Q: The target is a DUF5640 domain-containing protein from Flavobacteriales, possibly just one domain of it: MRKTENQQIEHFIKSAEIDERFVGIWSGTDHGKFFKGETNSWLVHRKADGTMTVNFKTIHSDDRVTFSEDEGIWCAVGEDYYEFRESDEKADHYTYLFLSKDSIHFIINEELKEEEPYNFIDNRVFLD

The starting binder is an antibody Fv, numbered sequentially along each chain: VH: QITLKESGPTLVKPTQTLTLTCTVSGFSLTTDSVHWIRQPPGKALEWLGVIGGSDNKYYNAAFMSRLTITKDNSKNQVVLTMNNMDPVDTATYYCARLPTFLLRKDYWGQGTLVTVSS VL: DIQMTQSPSSLSASVGDRVTITCKASQDSSFNLAWYQQKPGKAPKLLIYDADNRATGVPDRFSGSGYGTDFTFTISSLQPEDIATYFCQQRDGGLRTFGQGTKLEIK

The two are predicted to dock like this:
Amino acid sequence: MRKTENQQIEHFIKSAEIDERFVGIWSGTDHGKFFKGETNSWLVHRKADGTMTVNFKTIHSDDRVTFSEDEGIWCAVGEDYYEFRESDEKADHYTYLFLSKDSIHFIINEELKEEEPYNFIDNRVFLD
Amino acid sequence: QITLKESGPTLVKPTQTLTLTCTVSGFSLTTDSVHWIRQPPGKALEWLGVIGGSDNKYYNAAFMSRLTITKDNSKNQVVLTMNNMDPVDTATYYCARLPTFLLRKDYWGQGTLVTVSS
Amino acid sequence: DIQMTQSPSSLSASVGDRVTITCKASQDSSFNLAWYQQKPGKAPKLLIYDADNRATGVPDRFSGSGYGTDFTFTISSLQPEDIATYFCQQRDGGLRTFGQGTKLEIK
Repeated sequence: MRKTENQQIEHFIKSAEIDERFVGIWSGTDHGKFFKGETNSWLVHRKADGTMTVNFKTIHSDDRVTFSEDEGIWCAVGEDYYEFRESDEKADHYTYLFLSKDSIHFIINEELKEEEPYNFIDNRVFLD
Repeated sequence: QITLKESGPTLVKPTQTLTLTCTVSGFSLTTDSVHWIRQPPGKALEWLGVIGGSDNKYYNAAFMSRLTITKDNSKNQVVLTMNNMDPVDTATYYCARLPTFLLRKDYWGQGTLVTVSS
Repeated sequence: DIQMTQSPSSLSASVGDRVTITCKASQDSSFNLAWYQQKPGKAPKLLIYDADNRATGVPDRFSGSGYGTDFTFTISSLQPEDIATYFCQQRDGGLRTFGQGTKLEIK
């Protein structure tokens, strides 16, 4: 019997299969394209131990701005990228492509696709 | 210090709706999940469901048709609602934080006995 | 839904005995299995997480092992204070499933 995606990500992190290319601080935005009435942007820190933190900024349709924080785990195996956030307790599965060493395009991995799949670009953030 | 505490009625009549409130302290409902578990007297623990930081909800399939879990992040409250109570639903009801990949500890409320009787 | 089957349902043993309790999962559960102790009138308490890791403050006589569908919990030398009911619990993301429990008594 196959592991669930939740079990998959936990299995890979426990085995210490960390892809160092993803480690660091990254920023992104959905450009308001995918969630009705919301524009989301984030700062994600992928750590070498397979954990991550995320800071979100959401601009709502009424121009209200909200901020939130989240924690999770991440891993990449082959062409697959998985992350699991504590706030929703569900693994998300993406395929990815490095556009450069500092820019990654992620596309959600779904069986049925009727329109543009959820996707985003993470750009590496350099700190002083 | 992390705490959870269940409150609500201890006696409910058959067919009535049970509403229990879990009041939490020492952690944020915007990030961390709260589970509901019950235990009939002398019997096994039964997991009922969970509400996560992003309001995602998962329920035990056996209870899913009559169970609702909601929360108010600003009040630090998680609410269990169970419709159409029956004497077999007599149990101690717990709210808890349970281990995840990141959390390696458990935190339980003291539990509240709910008796369903005419 | 996943089913967790514990064996035995009840057990009597003497102080100093090695006690073994098993759980079998109806689906592959990887390492995502915990063991809890519950004493009468109290909430459960975590002893083992992720199949084989002792929680903080748990005595060395408690251990766990297994992967996939077959899991084992062991008390290496039973003490009088270990009288309790023991439950396994499977985790899958936010989902949890408890075993039916094993009541442990001293002979």

How does it sit?

A: The poses and binding outcomes here are predicted from models of the complex, not measured. The light chain meets the target's N-terminal region and helix, where light R91 forms a salt bridge with E10. Heavy F101 and L102 cover target I73, while heavy S33, T100 and CDR-H2 hydrogen-bond to the acidic stretch from target E86 to E89.

Q: What does light S30A do?

A: This CDR-L1 serine only grazes target K3 and H11. Computed binding drops sharply, and the variant cannot be placed reliably. Alanine offers neither a polar group nor much surface, though such faint contacts hardly explain the loss.

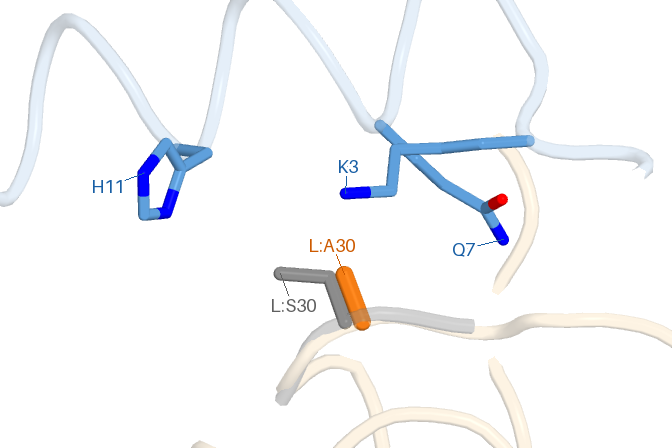
Light S30A, with the old side chain in gray, the new one in orange and target K3, Q7 and H11 in blue. These views use one predicted model apiece and draw its polar contacts as dashes; a bond that most other predictions lack is treated as absent in the text.

Q: And heavy F101P, in CDR-H3?

A: The phenylalanine rests against target E10, I13 and I73. Predicted binding is stronger, so this variant becomes the parent sequence, the base for subsequent substitutions. Proline touches target I73 and F84, and its compact, rigid ring may suit that hydrophobic patch, although light N32 loses its hydrogen bond to target E10.

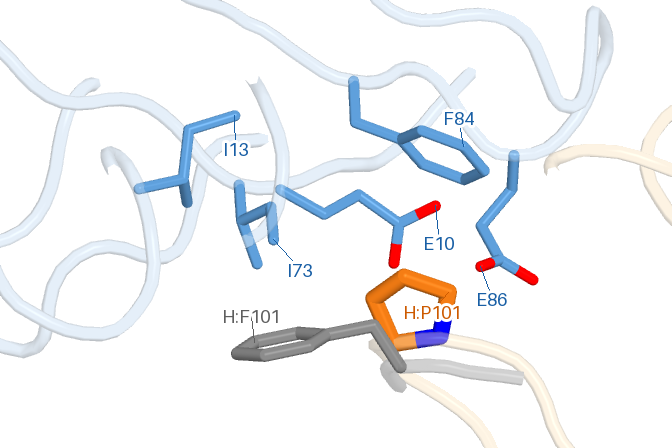
Heavy F101P among target E10, I13, I73 and F84.

Q: What about light F31Y?

A: Light F31 lies along the target helix at E10, H11 and K14. The substitution is predicted to be neutral and is not kept. Tyrosine still touches K14 and hydrogen-bonds to the E10 backbone, perhaps balancing the packing it gives up.

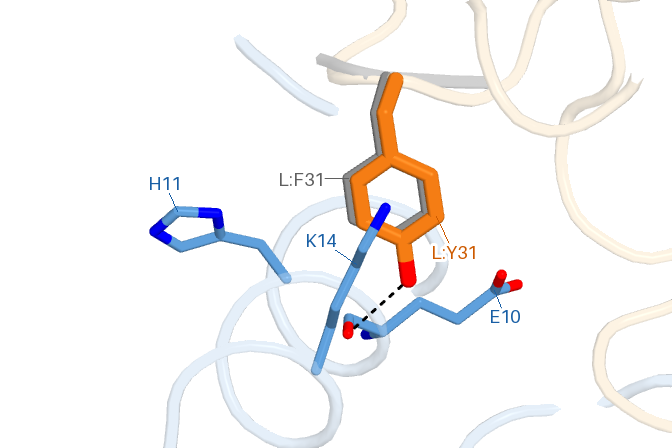
Light F31Y beside target E10, H11 and K14.

Q: How does heavy L102R fare?

A: The leucine covers target E71, G72, I73 and E86. Predicted binding is far weaker, with no dependable pose. Despite the nearby acids, a long, charged side chain probably fits poorly against this strand.

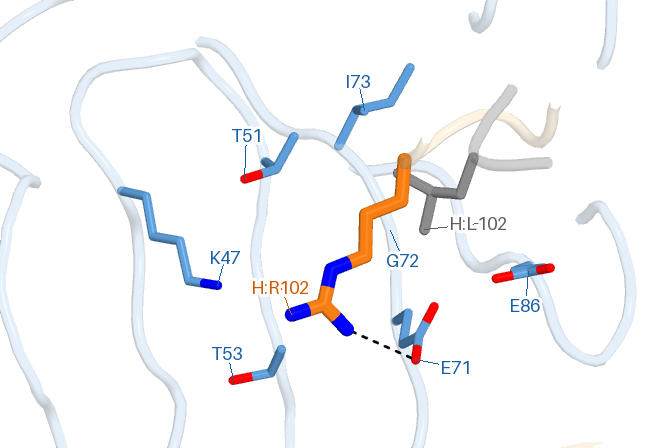
Heavy L102R with target E71, G72, I73 and E86.

Q: What happens with light D28Q?

A: The aspartate contacts target M1 and forms a salt bridge with K3. Computed binding holds level, so aspartate stays. Glutamine lies against target M1, R2 and K3, and its backbone bonds to Q7, which may offset the lost charge pair.

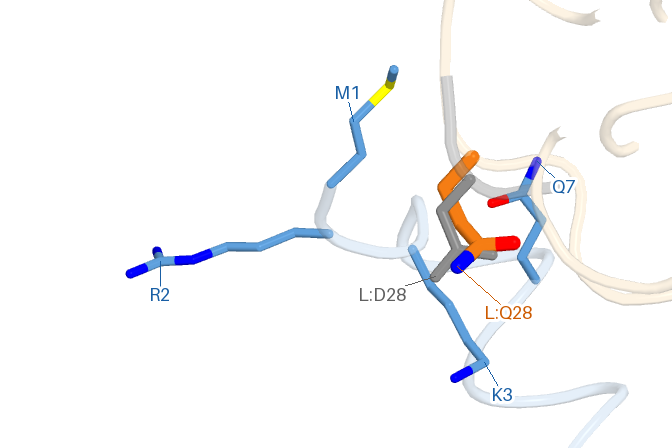
Light D28Q near target M1, R2, K3 and Q7.

Q: And heavy S33R, in CDR-H1?

A: The serine hydrogen-bonds to target E89. Arginine is expected to hurt badly. It forms salt bridges with target E86 and E89, but heavy Y58 loses its bond to target D88, and light F31 its contact with target E10. Accommodating the bulk may disturb the wider interface.

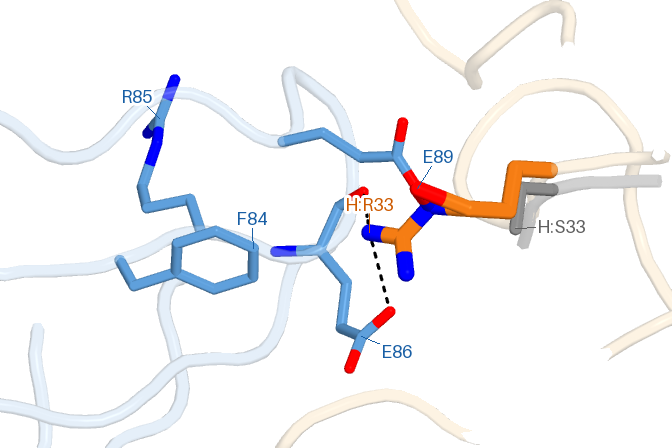
Heavy S33R with target F84, R85, E86 and E89.

Q: What does light S30N do?

A: In the parent sequence, the serine leans on target K3. Computed binding goes up, and the substitution is carried forward with heavy F101P. Asparagine bonds to the target Q7 backbone and touches H11, while light N32 gains hydrogen bonds to target Q7 and E10. The amide seems to seat CDR-L1 more snugly on the helix.

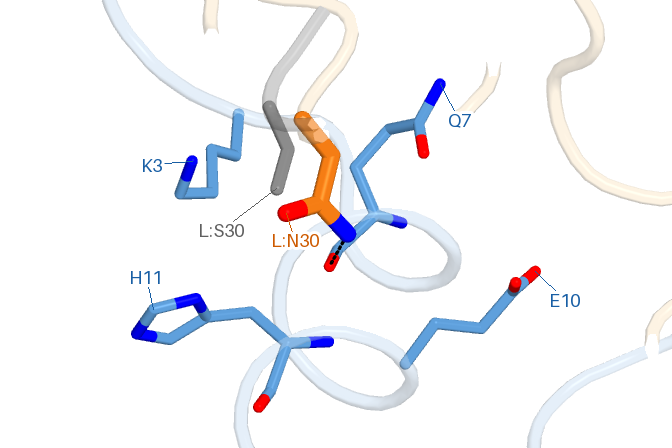
Light S30N beside target K3, Q7, E10 and H11.

Q: And nearby light N32Y?

A: That asparagine now bonds to target Q7 and E10. Tyrosine is predicted to be strongly deleterious, and no convincing complex emerges. Its ring is probably too large for this close polar contact.

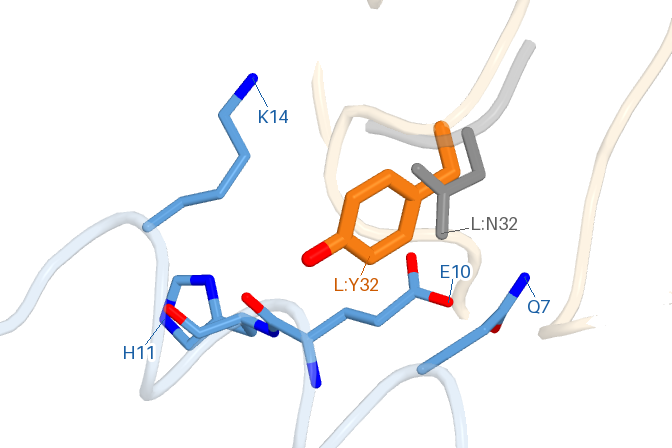
Light N32Y with target Q7, E10, H11 and K14.

Q: How about heavy G52L?

A: This CDR-H2 glycine just brushes target S87. Predicted binding is much weaker, leaving the pose uncertain. Leucine may crowd the loop or alter a backbone shape that depends on glycine.

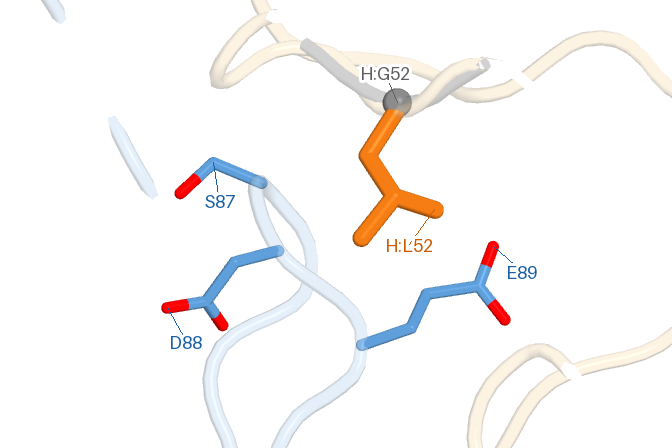
Heavy G52L laid onto the earlier design's pose, with target S87, D88 and E89.

Q: What comes of heavy D32H?

A: The aspartate has no lasting contact with the target. Histidine is expected to help and joins the parent sequence. It only skims target E71, E86 and S87, but heavy T31 gains contact with target E69, and heavy S33 and H35 add contacts with target E89. Heavy S54 lets go of target S87. Removing a negative charge beside an acidic surface plausibly explains the gain.

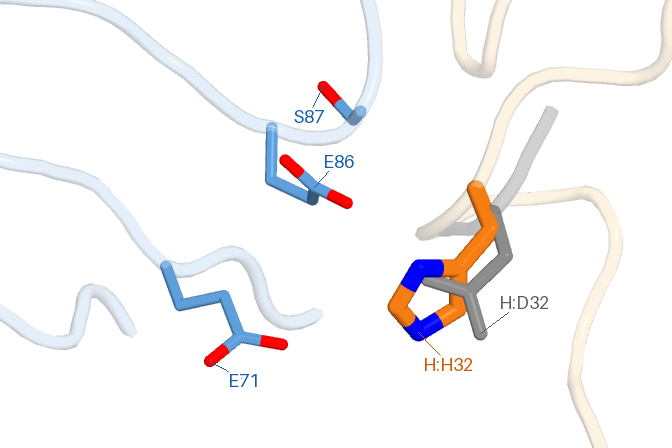
Heavy D32H near target E71, E86 and S87.

Q: And heavy S54N?

A: The serine now hydrogen-bonds to target D88. Predicted binding is about the same, so serine remains. Asparagine touches target S87 and D88 and restores a backbone bond to S87, while heavy S33 and H35 lose their added contacts. It looks like an even trade.

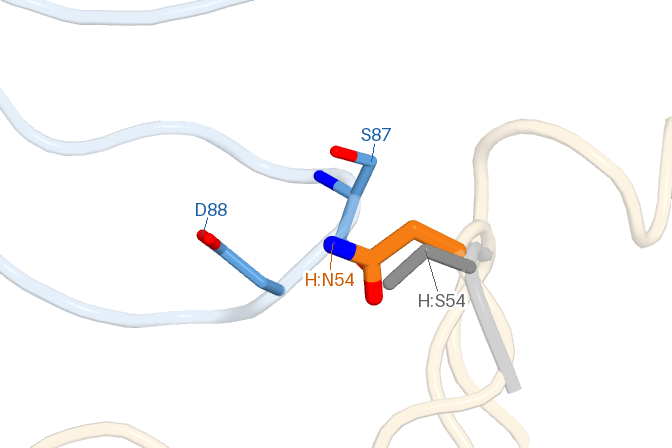
Heavy S54N beside target S87 and D88.

Q: What about light S29T?

A: This serine sits at the fringe of target Q7. Computed binding goes down. Threonine makes equally faint contact, so the cause is unclear, though its branching might shift CDR-L1.

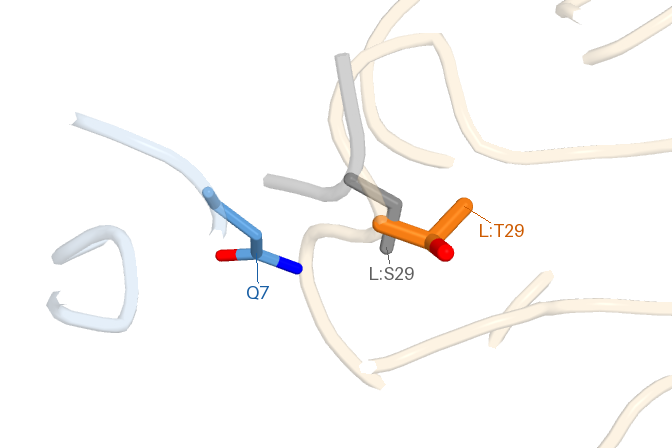
Light S29T next to target Q7.

Q: How does light R91Y do?

A: This CDR-L3 arginine pairs with target E10, and its backbone bonds to Q7. With tyrosine, predicted binding is far weaker. The backbone bond survives but the salt bridge goes, suggesting that the charge pair is an anchor.

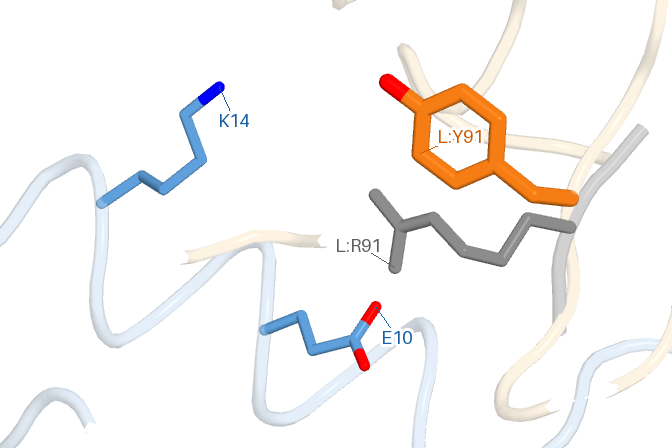
Light R91Y with target E10 and K14.

Q: And light N30D?

A: The asparagine now hydrogen-bonds to target K3 and Q7. Aspartate is predicted to be neutral and is not adopted. A salt bridge to target K3 and a hydrogen bond to H11 apparently compensate for losing Q7.

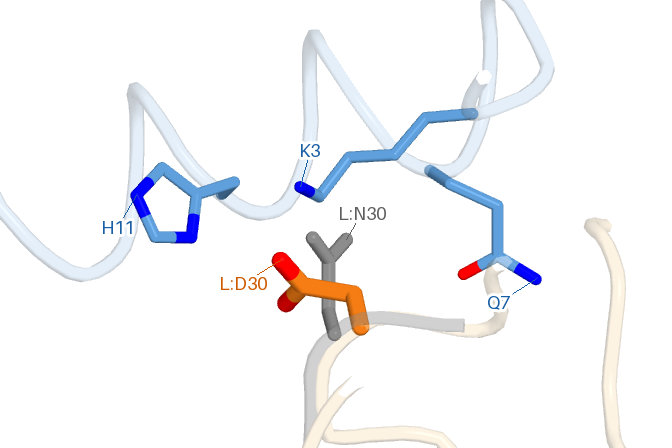
Light N30D among target K3, Q7 and H11.

Q: What about light N30Y?

A: This replaces the same asparagine, bonded to target K3 and Q7. Computed binding hardly moves, and the parent sequence stands. Tyrosine lies across target Q7, Q8 and H11, so surface contact may stand in for hydrogen bonds.

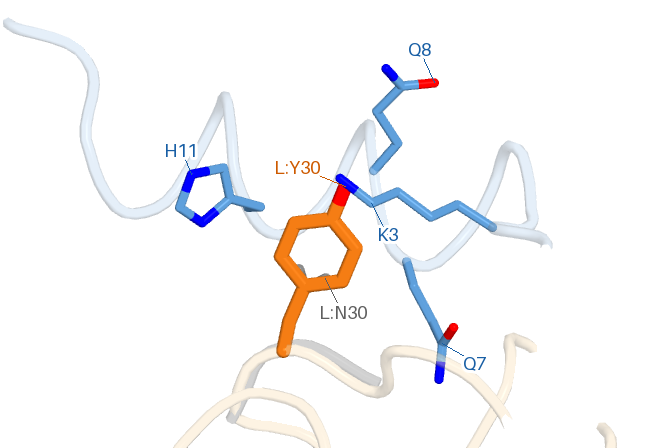
Light N30Y beside target K3, Q7, Q8 and H11.

Q: What does heavy T100K do?

A: The threonine hydrogen-bonds to target E86 and nestles against it and E89. Lysine is expected to hurt. It forms a salt bridge with E89 and bonds to the target backbone, but heavy S33 and H35 lose contacts with that glutamate. It may displace a better arrangement of shorter side chains.

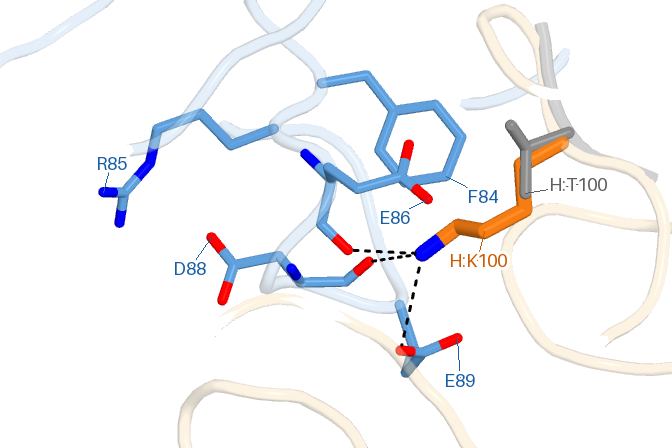
Heavy T100K with target E86, D88 and E89.

Q: And heavy L102H?

A: Leucine still covers target E71, G72, I73 and E86. Predicted binding is weaker. Histidine keeps those neighbors and adds target T51, so the contacts alone don't explain it. As with arginine, a more polar side chain may suit this patch less well.

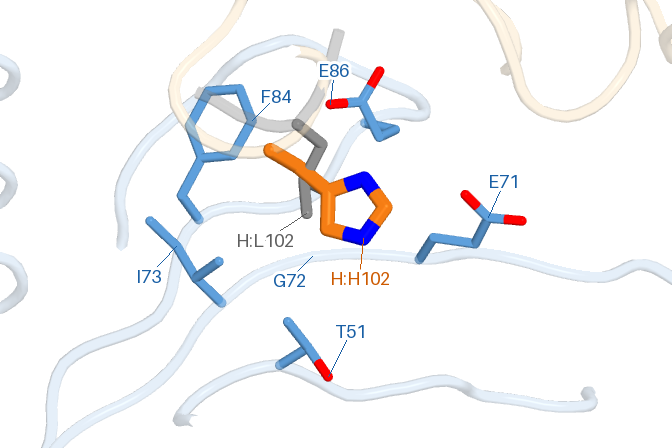
Heavy L102H among target T51, E71, G72, I73 and E86.

Q: Which variant is best overall?

A: The one carrying heavy D32H/F101P and light S30N, which has a confidently modelled interface and far stronger predicted binding than the start: VH: QITLKESGPTLVKPTQTLTLTCTVSGFSLTTHSVHWIRQPPGKALEWLGVIGGSDNKYYNAAFMSRLTITKDNSKNQVVLTMNNMDPVDTATYYCARLPTPLLRKDYWGQGTLVTVSS VL: DIQMTQSPSSLSASVGDRVTITCKASQDSNFNLAWYQQKPGKAPKLLIYDADNRATGVPDRFSGSGYGTDFTFTISSLQPEDIATYFCQQRDGGLRTFGQGTKLEIK

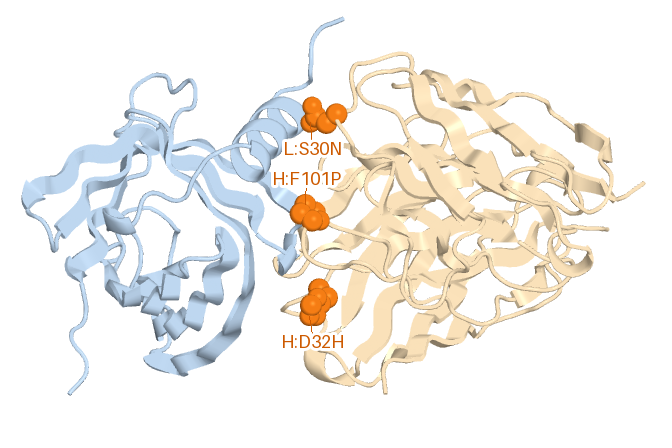
The final complex, with the target pale blue, the binder pale orange and side chains that differ from the start as orange spheres.

Q: What does this target want from a binder?

A: At target I73 and its neighbors, the predictions favor compact, nonpolar side chains: proline at heavy 101 and leucine at heavy 102. Along the target helix, they favor light R91 opposite E10 and light N32 near Q7. Light 30 does comparably well with asparagine, aspartate or tyrosine, less well with serine and poorly with alanine. Beside the target's acidic stretch, they favor histidine over aspartate at heavy 32 and short polar residues at heavy 33 and 100.

Light 28, light 31 and heavy 54 tolerate the modest changes tried. The predictions argue against extra bulk at heavy 52, light 29 and light 32, and against long, positive side chains at heavy 33, 100 and 102, even with target glutamates within reach.